Substitutions in an antibody Fv against a DUF6894 domain-containing protein

The target is a DUF6894 domain-containing protein from Methylobacterium.

Target sequence: MPHYFFDIHDHELSHQDDEGSEWPDTTSAQSQGRRLLADIARDEASRYDPLHLSVSIRDAQRRVVATCALSLASTPVG

Starting Fv, with heavy (HC) and light (LC) chains each numbered sequentially: VH: QVQLVQSGAEVKKPGASVKVSCKAFGYTFTKYDIHWVRQAPGQGLEWVGWINPKDGDTNYAQKFQGRVTMTRDTSISTAYMELSRLRSDDTAVYYCARYTGLILGLDIWGQGTMVTVSS VL: DIQMTQSPSSVSASVGDRVTIACRASESIRYRLNWYQQRPGKAPQLLIYAAFLKQSGVPSRFSGSGSGTDFTLTINSLQPEDFATYYCQQSYRSPFTFGGGTKLEIK

Predicted starting complex, target first:
Amino acid sequence: MPHYFFDIHDHELSHQDDEGSEWPDTTSAQSQGRRLLADIARDEASRYDPLHLSVSIRDAQRRVVATCALSLASTPVG
Amino acid sequence: QVQLVQSGAEVKKPGASVKVSCKAFGYTFTKYDIHWVRQAPGQGLEWVGWINPKDGDTNYAQKFQGRVTMTRDTSISTAYMELSRLRSDDTAVYYCARYTGLILGLDIWGQGTMVTVSS
Amino acid sequence: DIQMTQSPSSVSASVGDRVTIACRASESIRYRLNWYQQRPGKAPQLLIYAAFLKQSGVPSRFSGSGSGTDFTLTINSLQPEDFATYYCQQSYRSPFTFGGGTKLEIK
């Protein structure tokens, strides 16, 4: 099963995934990356405005094959 | 080296209070929550609460509400947990541990502080 | 409070065996499940976070899986140094409760 690495970033912290995990294909790994971002955003959305999150997905050769990003900002009306 | 260093063992009588310190090294203290976890002899891990060192906000397990106070001193990168009205079943090793907001769990643990409550 | 139930409470296994430890949450915690290893007399060490991501330096024989309520830690080729107690913990909603632990004994 192909091996992927999930590197996660917000505006203060960076986490490099040194060990990786196995996923059937890049599409599956990318779907998991989106789920991770959503889970992180749930906790961080009340603590940061704006919120910028990303995950970079690397393959077994350590090359970035997909990225997912999430940005959230509040704009006062009036 | 990133590490958390705790104060030494304590022996207390029932009804007393204890205050355990947890000093952070090698990282920016205010960027990570500090959790406190205890373990009675021969038993499992029990979550006590957390403190956000940036603003001092806290969250305690209901079992400890009214008896535990978590504080910090950002000038010396140190977190504290104080437990009052001690009783014999508070005898445990008390750990501090660092939590990261990137869903990374409790990645750095202190060495633990044994607190013994005996008459 | 979210109850975390580990099974088995203890297991004896031989070097080279595949060992599976289960953790069940009383309600969905999505992927907010961590695994810790605690050797006798030592502080716990993080093995797995986000149900499936490995902490740096954790051997390839360890893996985590699951989502929602049912989670598994697997050791694919048990080594003598794996003698320890293993704990799951949810980080979905305070209080961030631990499972009761699984003591792994090597024969």
């Amino acid at each position: 099963m192909p091996h992927y690495f999930f590197d996660i970033h917000d505006h203060e912290l960076s986490h490099q995934d040194d060990e990786g995990s196995e996923w059937p294909d890049t599409t599956s790994a990318q779907s998991q990356g989106r789920r991770l971002l959503a889970d992180i955003a749930r906790d961080e959305a009340s603590r940061y405005d704006p919120l910028h999150l990303s995950v970079s997905i690397r393959d077994a050769q350590r090359r970035v094959v997909a990225t997912c990003a999430l940005s959230l900002a509040s704009t006062p009306v009036g | 080296q990133v590490q958390l260093v705790q104060s030494g063992a304590e022996v207390k009588k029932p009804g007393a209070s204890v205050k355990v310190s947890c000093k952070a090294f090698g990282y920016t203290f205010t960027k990570y929550d500090i959790h406190w976890v205890r373990q009675a002899p021969g038993q499992g891990l029990e979550w006590v609460g957390w403190i956000n060192p940036k603003d001092g906000d806290t969250n305690y397990a209901q079992k400890f509400q009214g008896r535990v106070t978590m504080t910090r001193d950002t000038s010396i990168s140190t977190a504290y947990m104080e437990l009052s009205r001690l009783r014999s079943d508070d005898t445990a090793v008390y750990y501090c541990a660092r939590y990261t907001g990137l869903i990374l769990g409790l990645d750095i643990w202190g060495q633990g502080t044994m607190v013994t409550v005996s008459s | 409070d979210i109850q975390m139930t580990q099974s088995p409470s203890s297991v004896s296994a031989s070097v080279g065996d595949r060992v599976t430890i289960a953790c069940r949450a009383s309600e969905s915690i999505r992927y907010r499940l961590n695994w810790y290893q605690q050797r006798p007399g030592k502080a716990p060490q993080l093995l797995i976070y986000a149900a499936f991501l490995k902490q740096s330096g954790v051997p390839s024989r360890f893996s985590g899986s699951g989502s929602g309520t049912d989670f598994t830690l697997t050791i694919n080729s048990l080594q003598p140094e794996d003698f320890a107690t293993y704990y799951c913990q949810q980080s979905y909603r305070s209080p961030f409760t631990f499972g009761g632990g699984t003591k792994l004994e090597i024969k």

All structures and binding outcomes here are computational predictions, not measurements.

1. In terms of predicted binding, LC F52Y is neither a gain nor a loss relative to the starting Fv, which remains the parent. The CDR-L2 phenylalanine rests against target F6, W23, Q32 and L36, whereas tyrosine keeps only W23 and Q32. Elsewhere, LC Y31 loses its hydrogen bond to target Q32 and HC Y99 gains one to target D43, so the changes may offset one another.

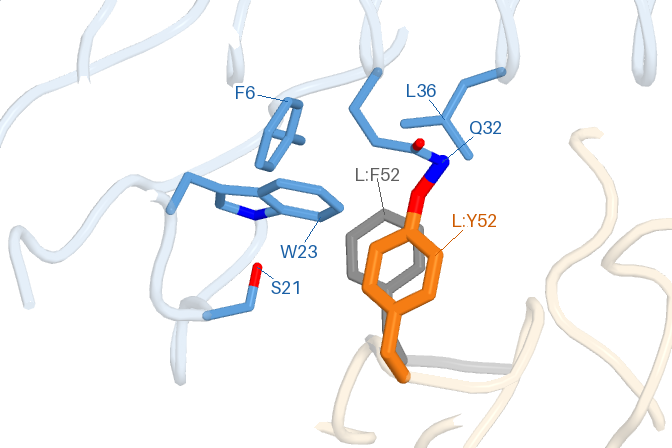
LC F52Y near target F6, W23, Q32 and L36, with the old side chain gray, the new one orange and target residues blue. In every panel, a dashed line is a polar contact in that particular model; only those that persist from model to model count as bonds in the text.

2. If LC L53V is made, binding is likely to be far poorer, so the parent is kept. The CDR-L2 leucine contacts F6 on a target strand. The valine design cannot be placed reliably on the target, leaving no new contacts to compare. A shorter, beta-branched side chain may fail to reach this hydrophobic surface, though that explanation is tentative.

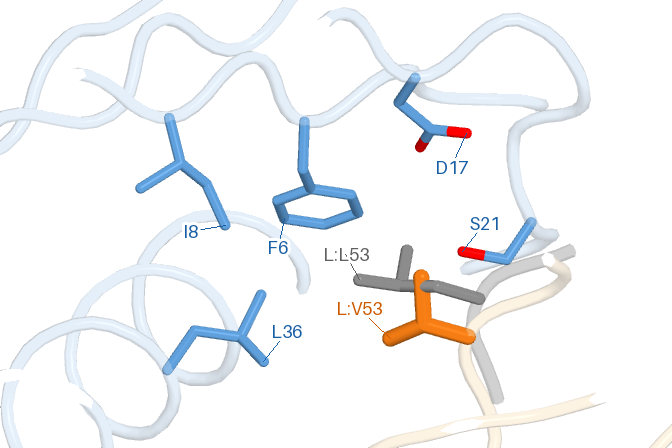
LC L53V with target F6, I8, D17, S21 and L36.

3. With HC G101S in place, the Fv is predicted to bind more tightly, and this design becomes the parent. The CDR-H3 glycine only grazes target L13, I40 and E44, while serine lies against E44 and hydrogen bonds to it. Giving this acidic helix residue a partner plausibly explains the gain, although surrounding contacts also shift, with HC L102 reaching target H15 and LC F52 leaving target F6.

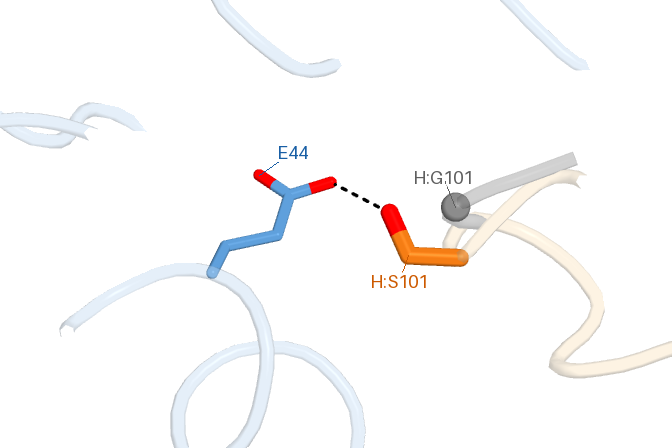
HC G101S beside target E44.

4. Benchmarked against the parent, HC K31R ranks higher for predicted binding and is carried forward. The CDR-H1 lysine hydrogen bonds to the backbone of target E12. Arginine forms a salt bridge with the E12 side chain instead, while preserving contact with target L13. HC K54 loses its own salt bridge to E12, which suggests that the broad guanidinium group is the better partner for this acidic loop.

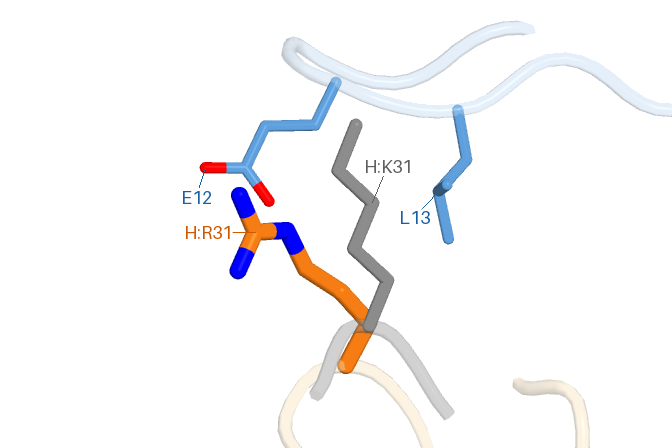
HC K31R beside target E12 and L13.

5. For modelled binding, LC R30D is a step backward from the parent and is dropped. In the current parent, this CDR-L1 arginine forms a salt bridge with D39 on the target helix. Aspartate puts a negative charge beside the same carboxylate. Turning attraction into repulsion probably outweighs a new contact between HC L104 and target D43.

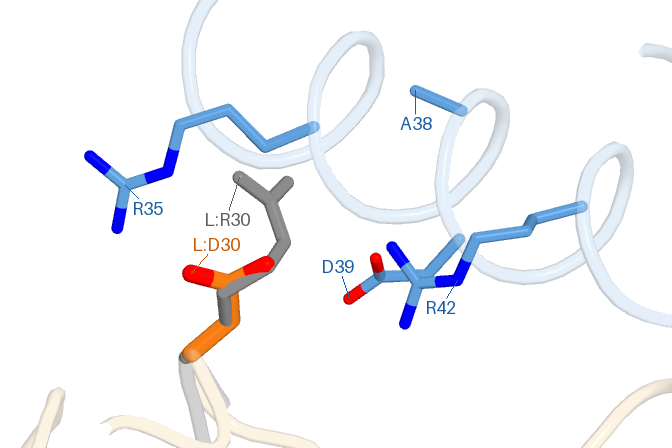
LC R30D with target R35, A38, D39 and R42.

6. If LC Y49H is made, binding is expected to be comparable, and the parent stays. The framework tyrosine hydrogen bonds to target H15, which the shorter histidine hardly reaches. LC L53 also gains contact with target L36, while HC L102 loses target I8. The hydrogen bond appears either to contribute little or to be compensated.

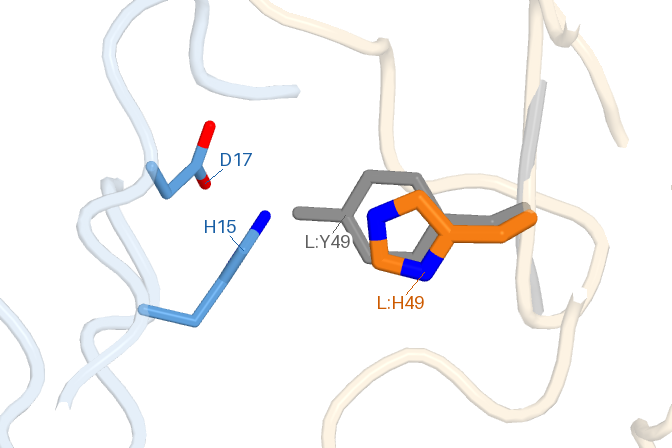
LC Y49H near target H15 and D17.

7. Once HC L104D is introduced, the Fv is predicted to bind more loosely, so leucine is retained. In the parent, this CDR-H3 residue sits against target D39 and I40. Aspartate gives up that packing and lies near the negative charge of target D43, which also loses its hydrogen bond from HC Y99. A carboxylate is probably costly to bury against a surface that is partly nonpolar and partly acidic.

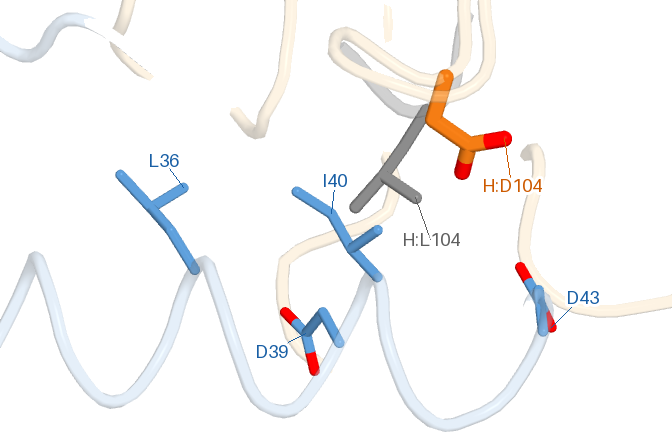
HC L104D with target L36, D39, I40 and D43.

8. Compared with the parent, LC F52T ranks about equally for computed binding and is not adopted. Phenylalanine leans on target W23 and Q32, whereas the smaller threonine only skims these residues and target S21. Together with the tyrosine result, this suggests that the ring at LC 52 contributes less than its contacts imply.

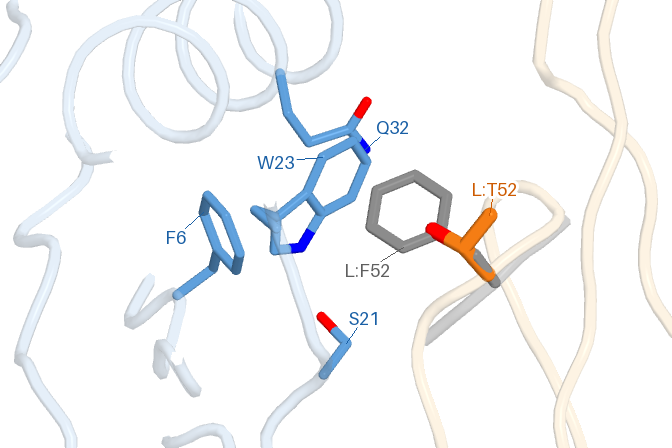
LC F52T near target F6, S21, W23 and Q32.

9. In terms of predicted binding, LC L53F is an improvement, and this design becomes the parent. Leucine contacts only target F6, while phenylalanine extends across target F6, W23 and L36. Neighboring LC K54 also gains a hydrogen bond to the backbone of target G20. The larger ring seems to fill this hydrophobic patch more completely, a reading consistent with the large loss for the smaller valine.

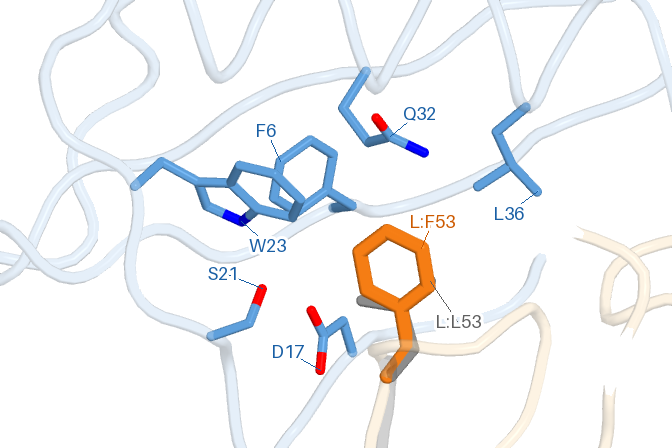
LC L53F with target F6, W23, Q32 and L36.

10. With HC Y32R, binding is likely to be poorer than in the parent, and the substitution is discarded. The CDR-H1 tyrosine lies against target L13, with which arginine makes only marginal contact. A flexible, charged side chain appears to be a poor replacement for a flat ring beside this leucine, even though arginine helps at adjacent HC 31.

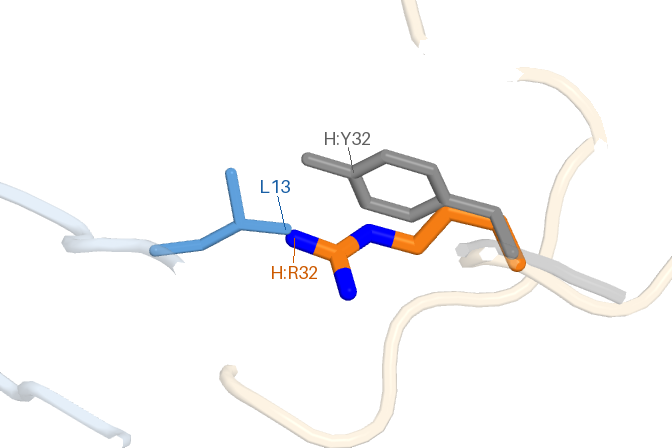
HC Y32R beside target L13.

11. With HC Y32F in place, the Fv is predicted to bind much as before, and the parent keeps tyrosine. Phenylalanine preserves the contact with target L13. Read alongside the arginine design, this suggests that the ring does the useful work and the hydroxyl is dispensable.

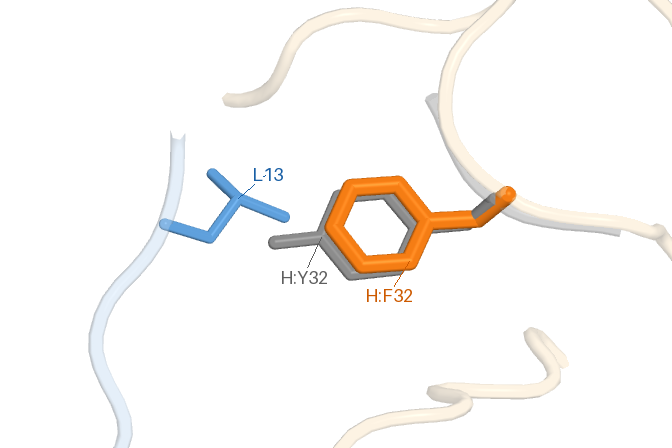
HC Y32F beside target L13.

12. Set against the parent, HC S101K ranks about level for modelled binding, so serine stays. Lysine loses the hydrogen bond to target E44 but still lies against it, and adds salt bridges to target D10 and E12, a hydrogen bond to Y48 and contact with L13. The cost of desolvating and ordering a long charged side chain, together with the lost bond between HC Y99 and target D43, may cancel these additions.

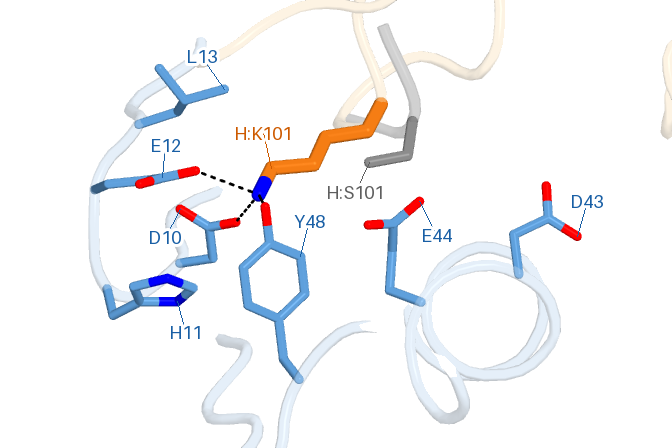
HC S101K among target D10, E12, L13, E44 and Y48.

13. For predicted binding, LC R32E is neither an advance nor a setback, and the parent is unchanged. The CDR-L1 arginine forms a salt bridge with target D43 and a hydrogen bond to the D39 backbone, but sits near positively charged target R42. Glutamate pairs with R42 and instead faces repulsion from D39. Either charge thus meets a partner and an opponent, which may explain the tie, although HC contacts also rearrange.

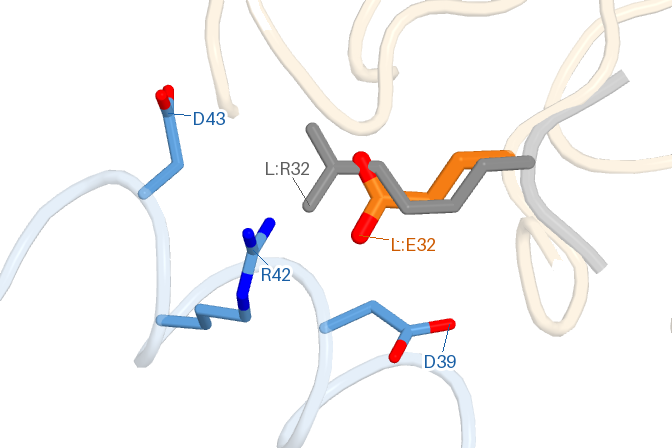
LC R32E with target D39, R42 and D43.

14. If HC L102H is made, binding is expected to be weaker, so the parent is retained. The CDR-H3 leucine nestles among target I8, D10, L13, S14 and H15. Histidine loses S14 but keeps the rest and hydrogen bonds to D10, while HC R31 gains polar contacts with target D10 and Y48. These contacts do not readily explain the loss; a rigid polar ring may simply suit the site less well.

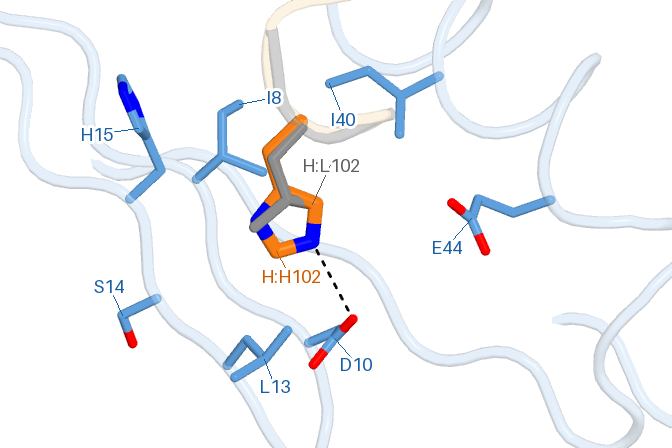
HC L102H among target I8, D10, L13, S14 and H15.

15. When LC F52Y is introduced into the current parent, the Fv is predicted to bind about as before, and phenylalanine is kept. Tyrosine retains target W23 but leaves Q32, and LC F53 loses its contact with W23. Position LC 52 again appears tolerant, now beside a larger neighbor.

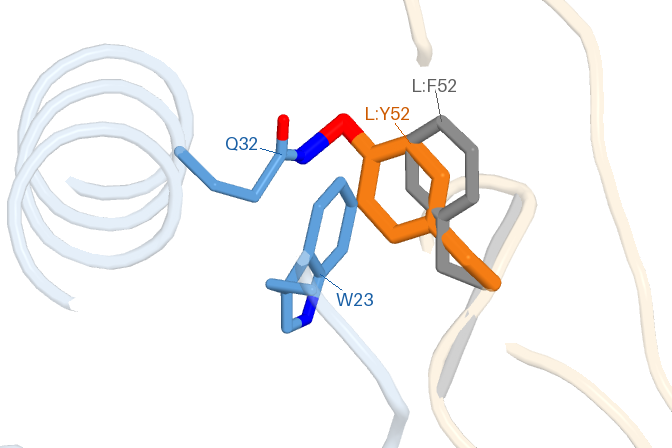
LC F52Y near target W23 and Q32.

The best design combines HC G101S/K31R with LC L53F. It ranks far above the starting Fv for predicted binding, and its interface is modelled with confidence.

Final sequence: VH: QVQLVQSGAEVKKPGASVKVSCKAFGYTFTRYDIHWVRQAPGQGLEWVGWINPKDGDTNYAQKFQGRVTMTRDTSISTAYMELSRLRSDDTAVYYCARYTSLILGLDIWGQGTMVTVSS VL: DIQMTQSPSSVSASVGDRVTIACRASESIRYRLNWYQQRPGKAPQLLIYAAFFKQSGVPSRFSGSGSGTDFTLTINSLQPEDFATYYCQQSYRSPFTFGGGTKLEIK

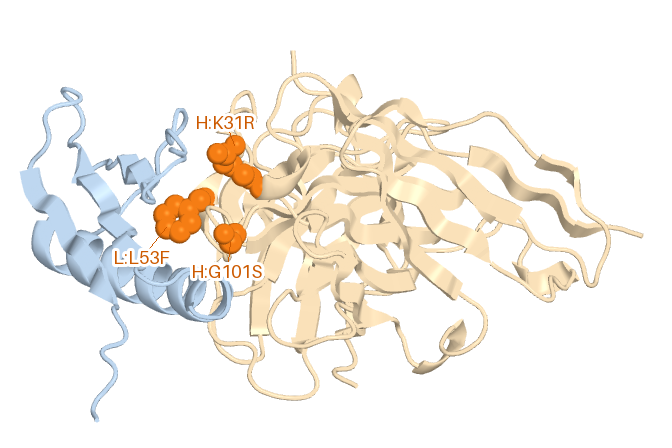
The final complex, with the target pale blue, the Fv pale orange and the side chains of HC G101S/K31R and LC L53F as orange spheres.

The predictions favor a binder that covers the target's nonpolar surfaces with well-fitted hydrophobic side chains. The patch formed by target F6, W23 and L36 prefers phenylalanine at LC 53, and shrinking that residue to valine is especially damaging. The surface around target L13 favors an aromatic ring at HC 32 and leucine at HC 102, while the helix at target D39 and I40 favors leucine at HC 104. The charged or polar replacements tried at these positions are best avoided.

Around this packing, the predictions favor partners for the target's acidic residues: arginine at HC 31 for E12, arginine at LC 30 for D39, and a side chain at HC 101 that reaches E44, where serine suffices and lysine offers no clear gain. Negative charge facing target D39 or D43 is disfavored, except at LC 32, where it can also pair with target R42. LC 49 and LC 52 tolerate the substitutions tried, and added hydrogen bonds or salt bridges do not by themselves ensure better predicted binding.